The target is the FeMo cofactor biosynthesis protein NifB from Clostridium.

Target sequence: MSYKVAFASTDGKVVNEHFGRARQFHIVEIDDKDYKVIESRENIPPCNDFQHTEDGIINSIKLIEDCKAVFIARIGQGALNEVEASGIQAIEAPYFIEDIIDNLINSKVKLFDERE

Starting minibinder sequence: QPLEYRAVEFETKSGETWRAAAPYDDGEYEFFLYKRNPNRSLEPFLSPREQLLQLLGFSEEDADEVERLGRQGDLEAVERIIQNQ

A model of the two together, with the target as the first chain:
Amino acid sequence: MSYKVAFASTDGKVVNEHFGRARQFHIVEIDDKDYKVIESRENIPPCNDFQHTEDGIINSIKLIEDCKAVFIARIGQGALNEVEASGIQAIEAPYFIEDIIDNLINSKVKLFDERE
Amino acid sequence: QPLEYRAVEFETKSGETWRAAAPYDDGEYEFFLYKRNPNRSLEPFLSPREQLLQLLGFSEEDADEVERLGRQGDLEAVERIIQNQ
């Protein structure tokens, strides 16, 4: 009935973070008719001053592993493969978060479970 | 290098709400353009250039100029140009 989605956002208004550089994810629970802002989860970005981290990508995925989808401004092919291999749909959606939520609530965006 | 995030939110003459953003990361500004669209489709994804051409009606030359200014972080100039369209 309900599911969670994550938004890579600095301001909680728009999706504006690259997956590899996102410092937080906003978590929203969606149901058929409504939504609820759950929390912000702080993330250590996979890429920083002197680290290249496959481990960082995996840690970011663990942070959102309870989410059906993650909305990000951009995602590299390697991170995309890892995110989707973990059962999370990665969607490049540099839009207002409220507009994305409206589309989810009105079933105008179909996620992986649509294959019925 | 420290992250920097610039953004402006504005209305066009037609009353549409837009947001322009220029995050600084990896030594360069990126440029993003967002239109409020509560009824709207998330597909297809449009680049800032495509939005300028297809949603705002700019010529290719003028869209290139707006994108250049955005990638320099000059969002006040971007705002003025879009509002004057």
């Amino acid at each position: 009935m309900s599911y969670k989605v994550a938004f890579a956002s600095t301001d909680g208004k728009v999706v504006n973070e690259h997956f590899g550089r996102a410092r937080q994810f906003h978590i929203v629970e969606i149901d058929d008719k409504d939504y609820k802002v759950i929390e912000s989860r702080e993330n250590i970005p996979p890429c920083n001053d002197f680290q290249h981290t496959e481990d960082g990508i995996i840690n970011s995925i663990k942070l959102i592993e309870d989410c059906k989808a993650v909305f990000i401004a951009r995602i590299g092919q390697g991170a995309l493969n890892e995110v989707e291999a973990s059962g999370i749909q990665a969607i490049e959606a540099p839009y207002f978060i409220e507009d994305i939520i409206d589309n989810l609530i009105n079933s105008k965006v179909k996620l992986f479970d649509e294959r019925e | 290098q420290p992250l920097e995030y610039r953004a402006v939110e504005f209305e066009t003459k037609s009353g549409e709400t837009w947001r322009a953003a220029a995050p600084y990361d990896d030594g360069e500004y990126e440029f993003f353009l967002y239109k409020r669209n509560p009824n709207r489709s998330l597909e297809p994804f449009l680049s800032p250039r495509e939005q300028l051409l297809q949603l705002l009606g700019f010529s290719e030359e003028d869209a290139d100029e707006v994108e250049r200014l955005g990638r320099q972080g000059d969002l006040e100039a971007v705002e003025r140009i879009i509002q004057n369209q």

All structures and changes in binding described here are computed predictions, not measurements.

The first mutant is Leu3→Tyr, in a binder loop where leucine only grazes the target's Arg23. Predicted affinity increases greatly, and the change is carried forward. Tyr3 lies against that arginine, probably because its broad ring reaches farther than leucine and offers a flat surface suited to an arginine side chain.

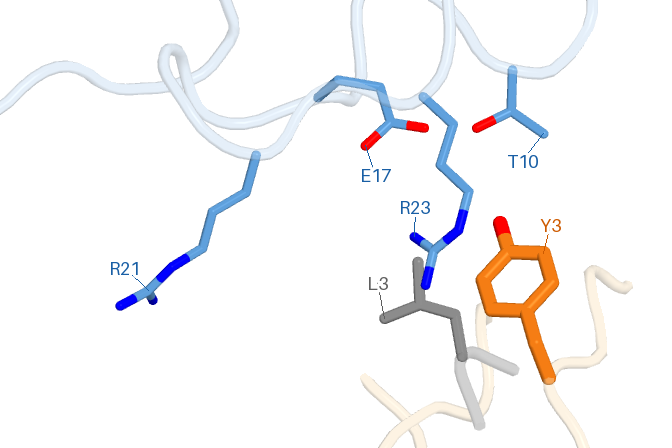
Leu3→Tyr, with the old side chain in gray, the new one in orange, and target residues Thr10, Glu17, Arg21 and Arg23 in blue. Each close-up shows one of several predicted models, with close polar atoms joined by dashes; only those that persist from model to model count as bonds in the text.

Phe45→Lys replaces a loop residue that rests on the target's Pro94. Predicted affinity decreases sharply relative to the best design so far, and phenylalanine stays. The mutant cannot be placed reliably on the target. A flexible, charged side chain is presumably a poor partner for the nonpolar proline ring.

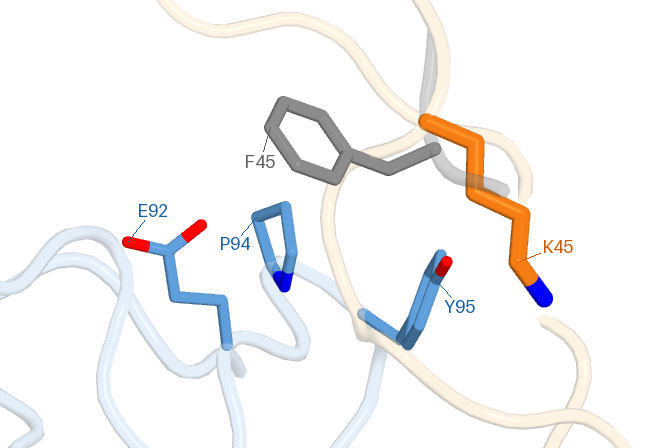
Phe45→Lys, overlaid on the earlier pose, with target residues Glu92, Pro94 and Tyr95.

In the binder's first strand, Tyr5→Ala removes a side chain that lies against the target's Thr10 and Asp11 and hydrogen-bonds to the latter. The result is a large decrease in predicted affinity, so the change is dropped. No dependable bound structure emerges, most likely because a methyl group supplies neither the ring's surface nor its hydrogen bond.

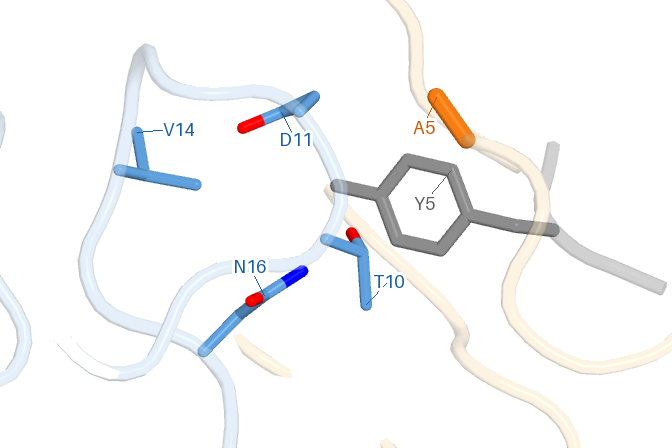
Tyr5→Ala, with target residues Thr10, Asp11, Val14 and Asn16.

Arg40→Asn alters a loop residue that has a backbone hydrogen bond to the target's Asn103. Predicted affinity decreases, and arginine is retained. The backbone bond survives, and contacts even appear elsewhere: binder Tyr5 hydrogen-bonds to target Asn16, while binder Glu9 and Asp25 form salt bridges with target Lys13 and Arg21, respectively. These contacts do not explain the decrease.

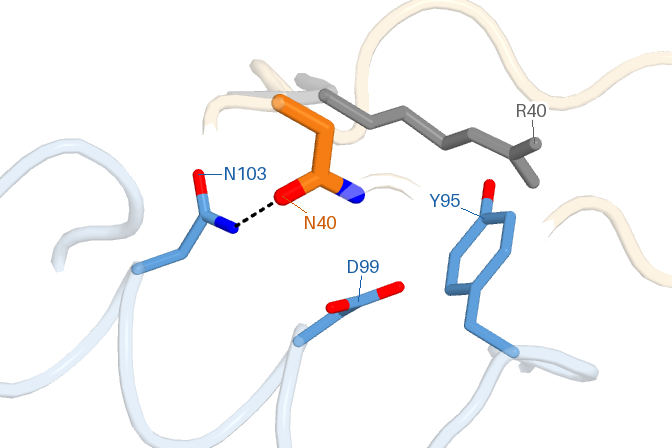
Arg40→Asn, with target residues Tyr95, Asp99 and Asn103.

Arg40→Met tests the same position, with its backbone bond to the target's Asn103. Predicted affinity is essentially unchanged, and the best design so far keeps arginine. Methionine loses the bond but nestles against the target's Tyr95, Ile100 and Asn103. This suggests that packing by a long side chain can make up for what arginine provides, and that a positive charge is not essential.

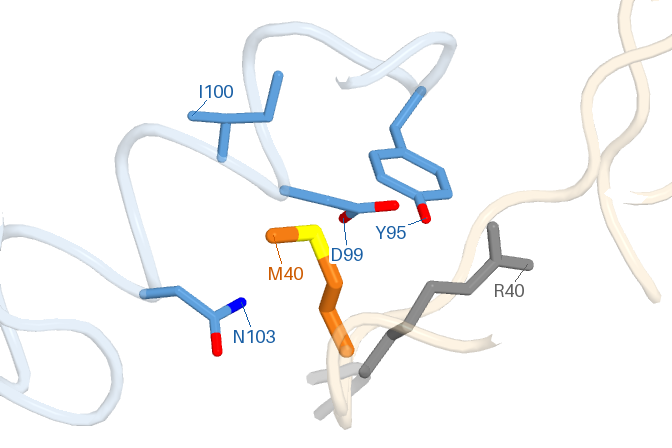
Arg40→Met, with target residues Tyr95, Asp99, Ile100 and Asn103.

Arg36→Leu replaces a loop arginine that leans on the target's Phe96 and forms salt bridges with its Glu98 and Asp99. Predicted affinity decreases steeply, and the mutant is set aside. Its position on the target is uncertain. Leucine might still pack against an aromatic ring, but it cannot pair with carboxylates, so the missing charge is a likely cause.

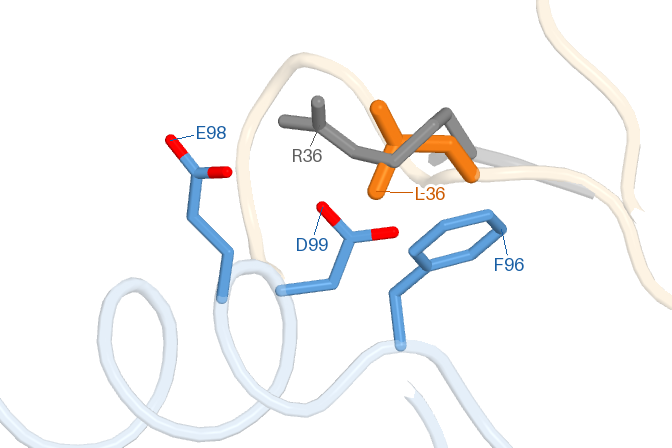
Arg36→Leu, overlaid on the earlier pose, with target residues Phe96, Glu98 and Asp99.

Farther along the loop, Pro44→Lys changes a residue that just brushes the target's Tyr95. A large decrease in predicted affinity follows, and proline stays. Lysine finds no consistent partner, the binder shifts, and binder Tyr34 loses its hydrogen bond to the backbone of target Val15. Proline restricts backbone rotation, so it may matter here by shaping the loop even though it touches little.

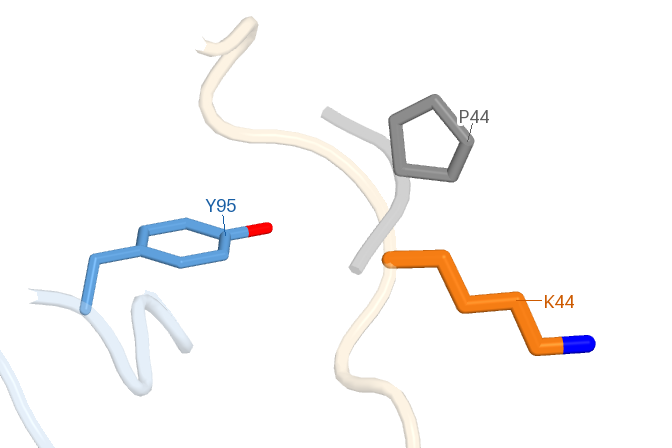
Pro44→Lys, with target residue Tyr95.

Phe45→Pro changes the loop residue that sits on the target's Pro94. Predicted affinity increases, and Pro45 joins Tyr3 in the best design so far. The new proline contacts both Pro94 and Tyr95 of the target. Elsewhere, binder Tyr5 gains contact with target Asn16, binder Asp26 forms a salt bridge with target Arg21, and binder Glu30 hydrogen-bonds to target His18. Unlike lysine, proline keeps this position nonpolar, and its compact, rigid ring may let the whole binder settle more closely.

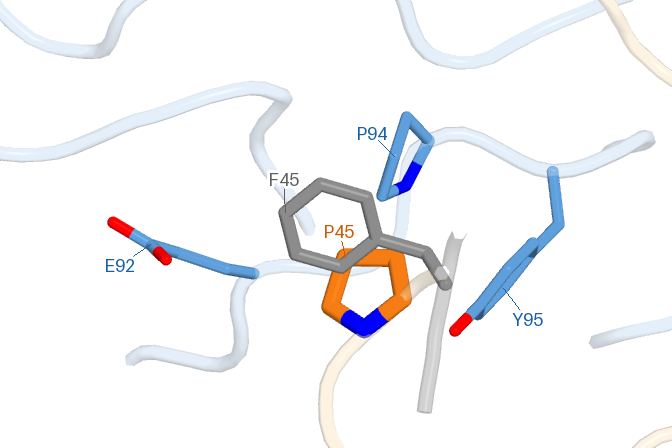
Phe45→Pro, with target residues Glu92, Pro94 and Tyr95.

Glu43→Arg reverses the charge of a loop residue whose backbone hydrogen-bonds to the target's Tyr95. Predicted affinity decreases greatly, so glutamate is kept. The mutant has no well-defined binding mode. Arginine could in principle make the same backbone bond, and that contact alone does not account for the result.

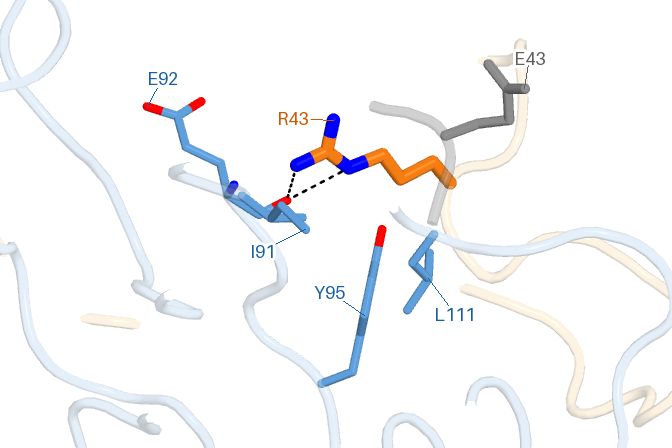
Glu43→Arg, with target residues Ile91, Glu92, Tyr95 and Leu111.

In the same loop, Asn39→Pro replaces a hydrogen-bond partner of the target's Lys108. This brings a large decrease in predicted affinity and is not adopted. No reliable complex is obtained. Proline lacks the side-chain amide that can accept a bond from lysine, and its ring may also force an unsuitable backbone angle at this point in the loop.

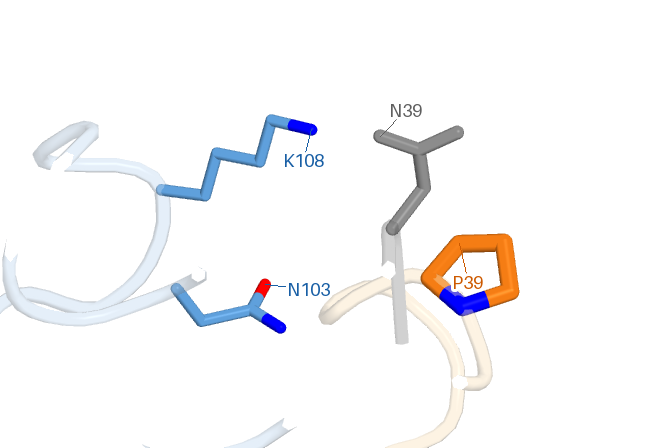
Asn39→Pro, overlaid on the earlier pose, with target residues Asn103 and Lys108.

Ser41→Leu enlarges a loop residue that has only slight contact with the target's Tyr95. Predicted affinity decreases sharply, and serine remains. Leucine presses against the target's Tyr95, Asp99 and Ile100, but the binder moves. Its Ala7 now meets target Phe96, and its Arg19 pairs with target Glu98 and Asp99. Meanwhile, binder Tyr3 loses a hydrogen bond to target Thr10, and binder Tyr5 leaves target Thr10 and Asn16. In this design, fitting the larger side chain seems to cost more at the distant tyrosines than it gains locally.

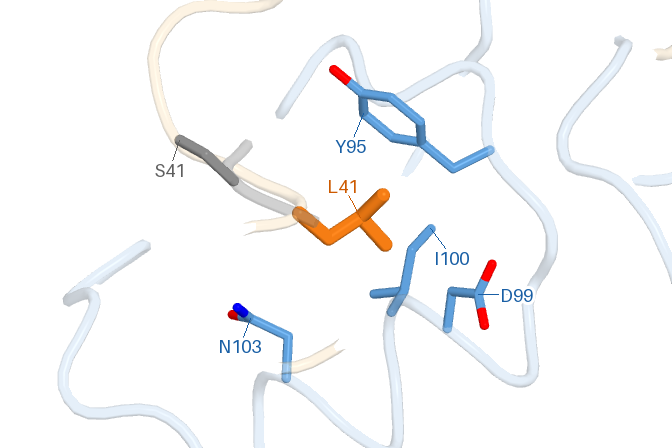
Ser41→Leu, with target residues Tyr95, Asp99, Ile100 and Asn103.

Arg40→Glu replaces a loop arginine that now lies along the target's Tyr95 while keeping its backbone bond to target Asn103. There is a steep decrease in predicted affinity, and the change is discarded. The mutant has no trustworthy bound arrangement. Since neutral methionine is tolerated and asparagine costs less, a plausible cause is repulsion between glutamate and nearby target acids such as Asp99.

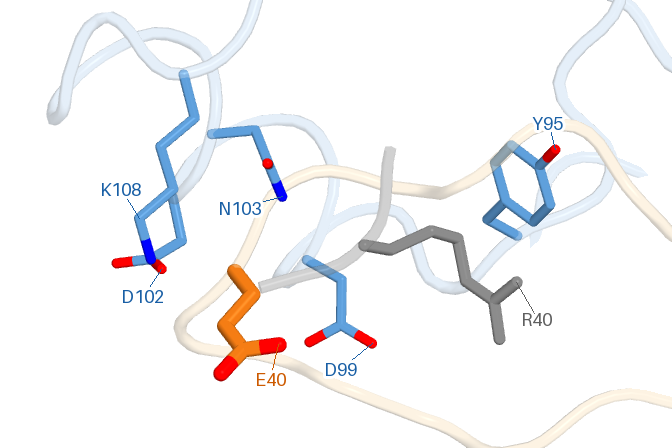
Arg40→Glu, overlaid on the earlier pose, with target residues Tyr95, Asp99, Asp102, Asn103 and Lys108.

Tyr5→Phe removes only the hydroxyl from a first-strand residue that touches the target's Thr10, Asp11 and Asn16 and hydrogen-bonds to that aspartate. Predicted affinity decreases greatly, and tyrosine is retained. As with alanine, the binder cannot be positioned with confidence. The ring alone appears insufficient, which points to the hydroxyl's bond with target Asp11 as an important anchor.

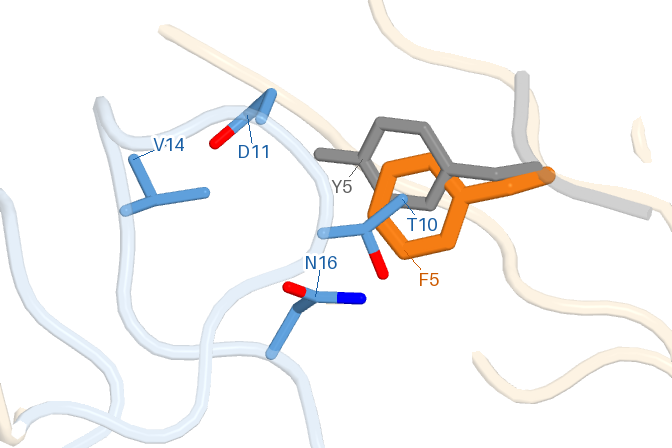
Tyr5→Phe, overlaid on the earlier pose, with target residues Thr10, Asp11, Val14 and Asn16.

In the binder's second strand, Pro23→Asn changes a residue that scarcely reaches the target's Asn16. Predicted affinity increases, making this mutant the best design so far. Binder Asn23 hydrogen-bonds to both the backbone and the side chain of that asparagine. Binder Arg40 also gains contact with target Asp99, while binder Asp26 loses its salt bridge to target Arg21. An amide can both donate and accept hydrogen bonds, which probably suits this polar spot better than proline does.

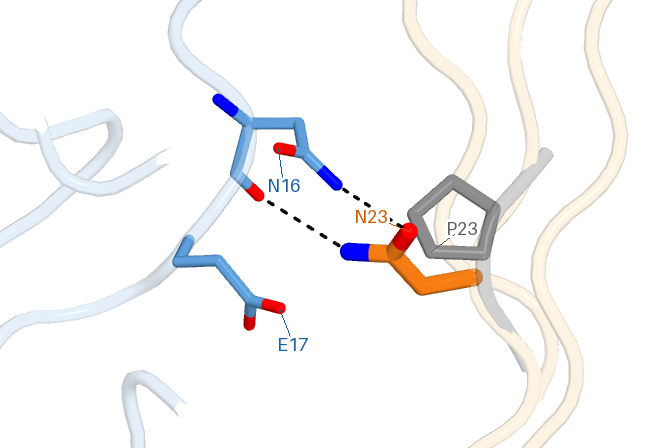
Pro23→Asn, with target residues Asn16 and Glu17.

Ser41→Leu is now made in the design carrying Asn23, where the loop serine lightly touches the target's Tyr95 and Asn103. Predicted affinity holds about level, and the change is not kept. Leucine packs against both residues and makes a backbone hydrogen bond to the tyrosine. Binder Glu30 gains a salt bridge with target Arg21, and binder Pro38 meets target Asp99, but binder Arg40 loses its contacts with target Tyr95, Asp99 and Asn103. Gains and losses appear to cancel, this time without displacing the binder.

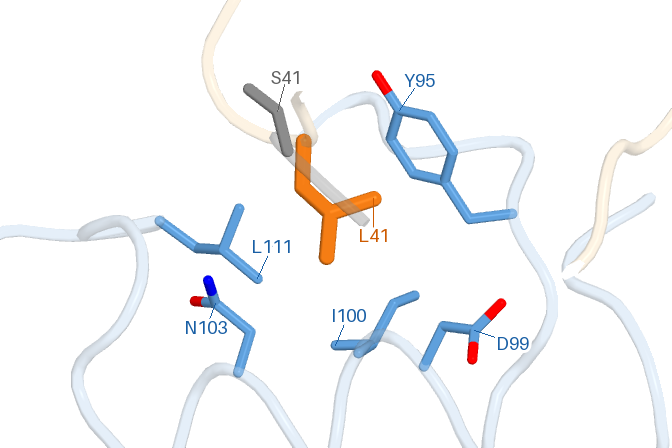
Ser41→Leu, with target residues Tyr95, Asp99, Ile100, Asn103 and Leu111.

Glu43→Arg is likewise made in the Asn23 design, where the loop glutamate still bonds through its backbone to the target's Tyr95. Predicted affinity is about the same, and glutamate stays. Arginine preserves the bond, as a backbone contact allows. The contrast with the earlier Glu43→Arg mutant suggests that binder Asn23 makes the modelled complex more tolerant of changes elsewhere.

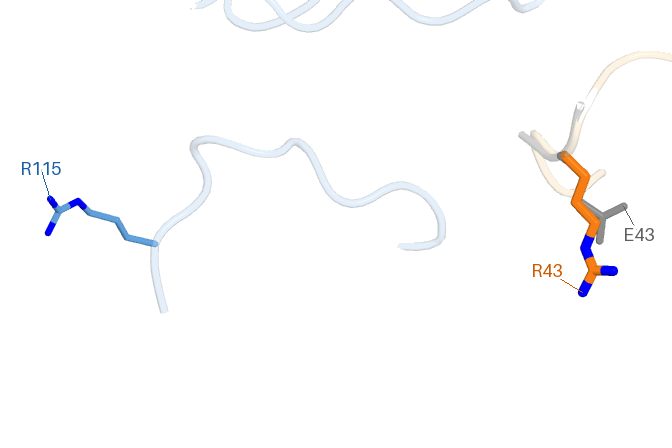
Glu43→Arg, with target residue Arg115.

The best design overall is Leu3→Tyr + Pro23→Asn + Phe45→Pro. Its predicted affinity is far higher than that of the starting design, and its interface is modelled with confidence.

Final sequence: QPYEYRAVEFETKSGETWRAAANYDDGEYEFFLYKRNPNRSLEPPLSPREQLLQLLGFSEEDADEVERLGRQGDLEAVERIIQNQ

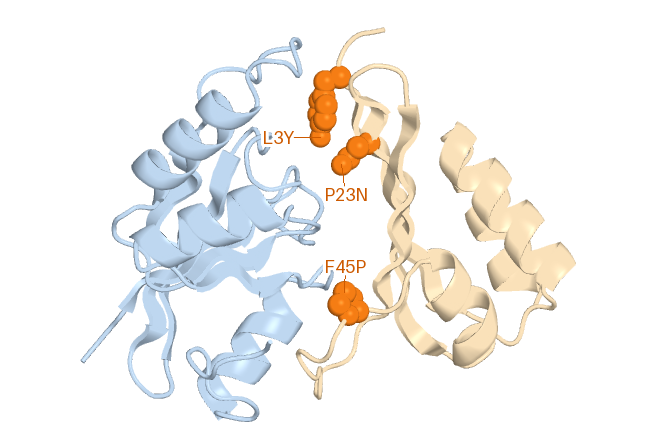
The final complex, with the target in pale blue, the binder in pale orange, and the side chains of binder Tyr3, Asn23 and Pro45 as orange spheres.

The predictions favor a binder that serves two regions of NifB. Along the largely polar target stretch from Thr10 to Arg23, they favor side chains that pack and form hydrogen bonds. These are tyrosine at binder position 3 for target Thr10, Glu17 and Arg23, tyrosine with its hydroxyl at position 5 for target Asp11, and asparagine at position 23 for target Asn16. Binder Arg19 and Tyr34 span from this stretch to the region around target Phe96, although neither is varied here.

In that second region, target Pro94 and Tyr95 are best matched by a compact, nonpolar proline at binder position 45, and target Glu98 and Asp99 by arginine at position 36. The intervening binder loop fares best with asparagine at 39 for target Lys108, a long side chain such as arginine or methionine at 40, and proline at 44.

The changes to avoid in the binder are removing the hydroxyl at 5 or the charge at 36, and placing proline at 39, glutamate or asparagine at 40, or lysine at 44 or 45. Leucine at 41 and arginine at 43 are at best neutral for predicted affinity. Added contacts appear to help only when the binder keeps its hold on both regions.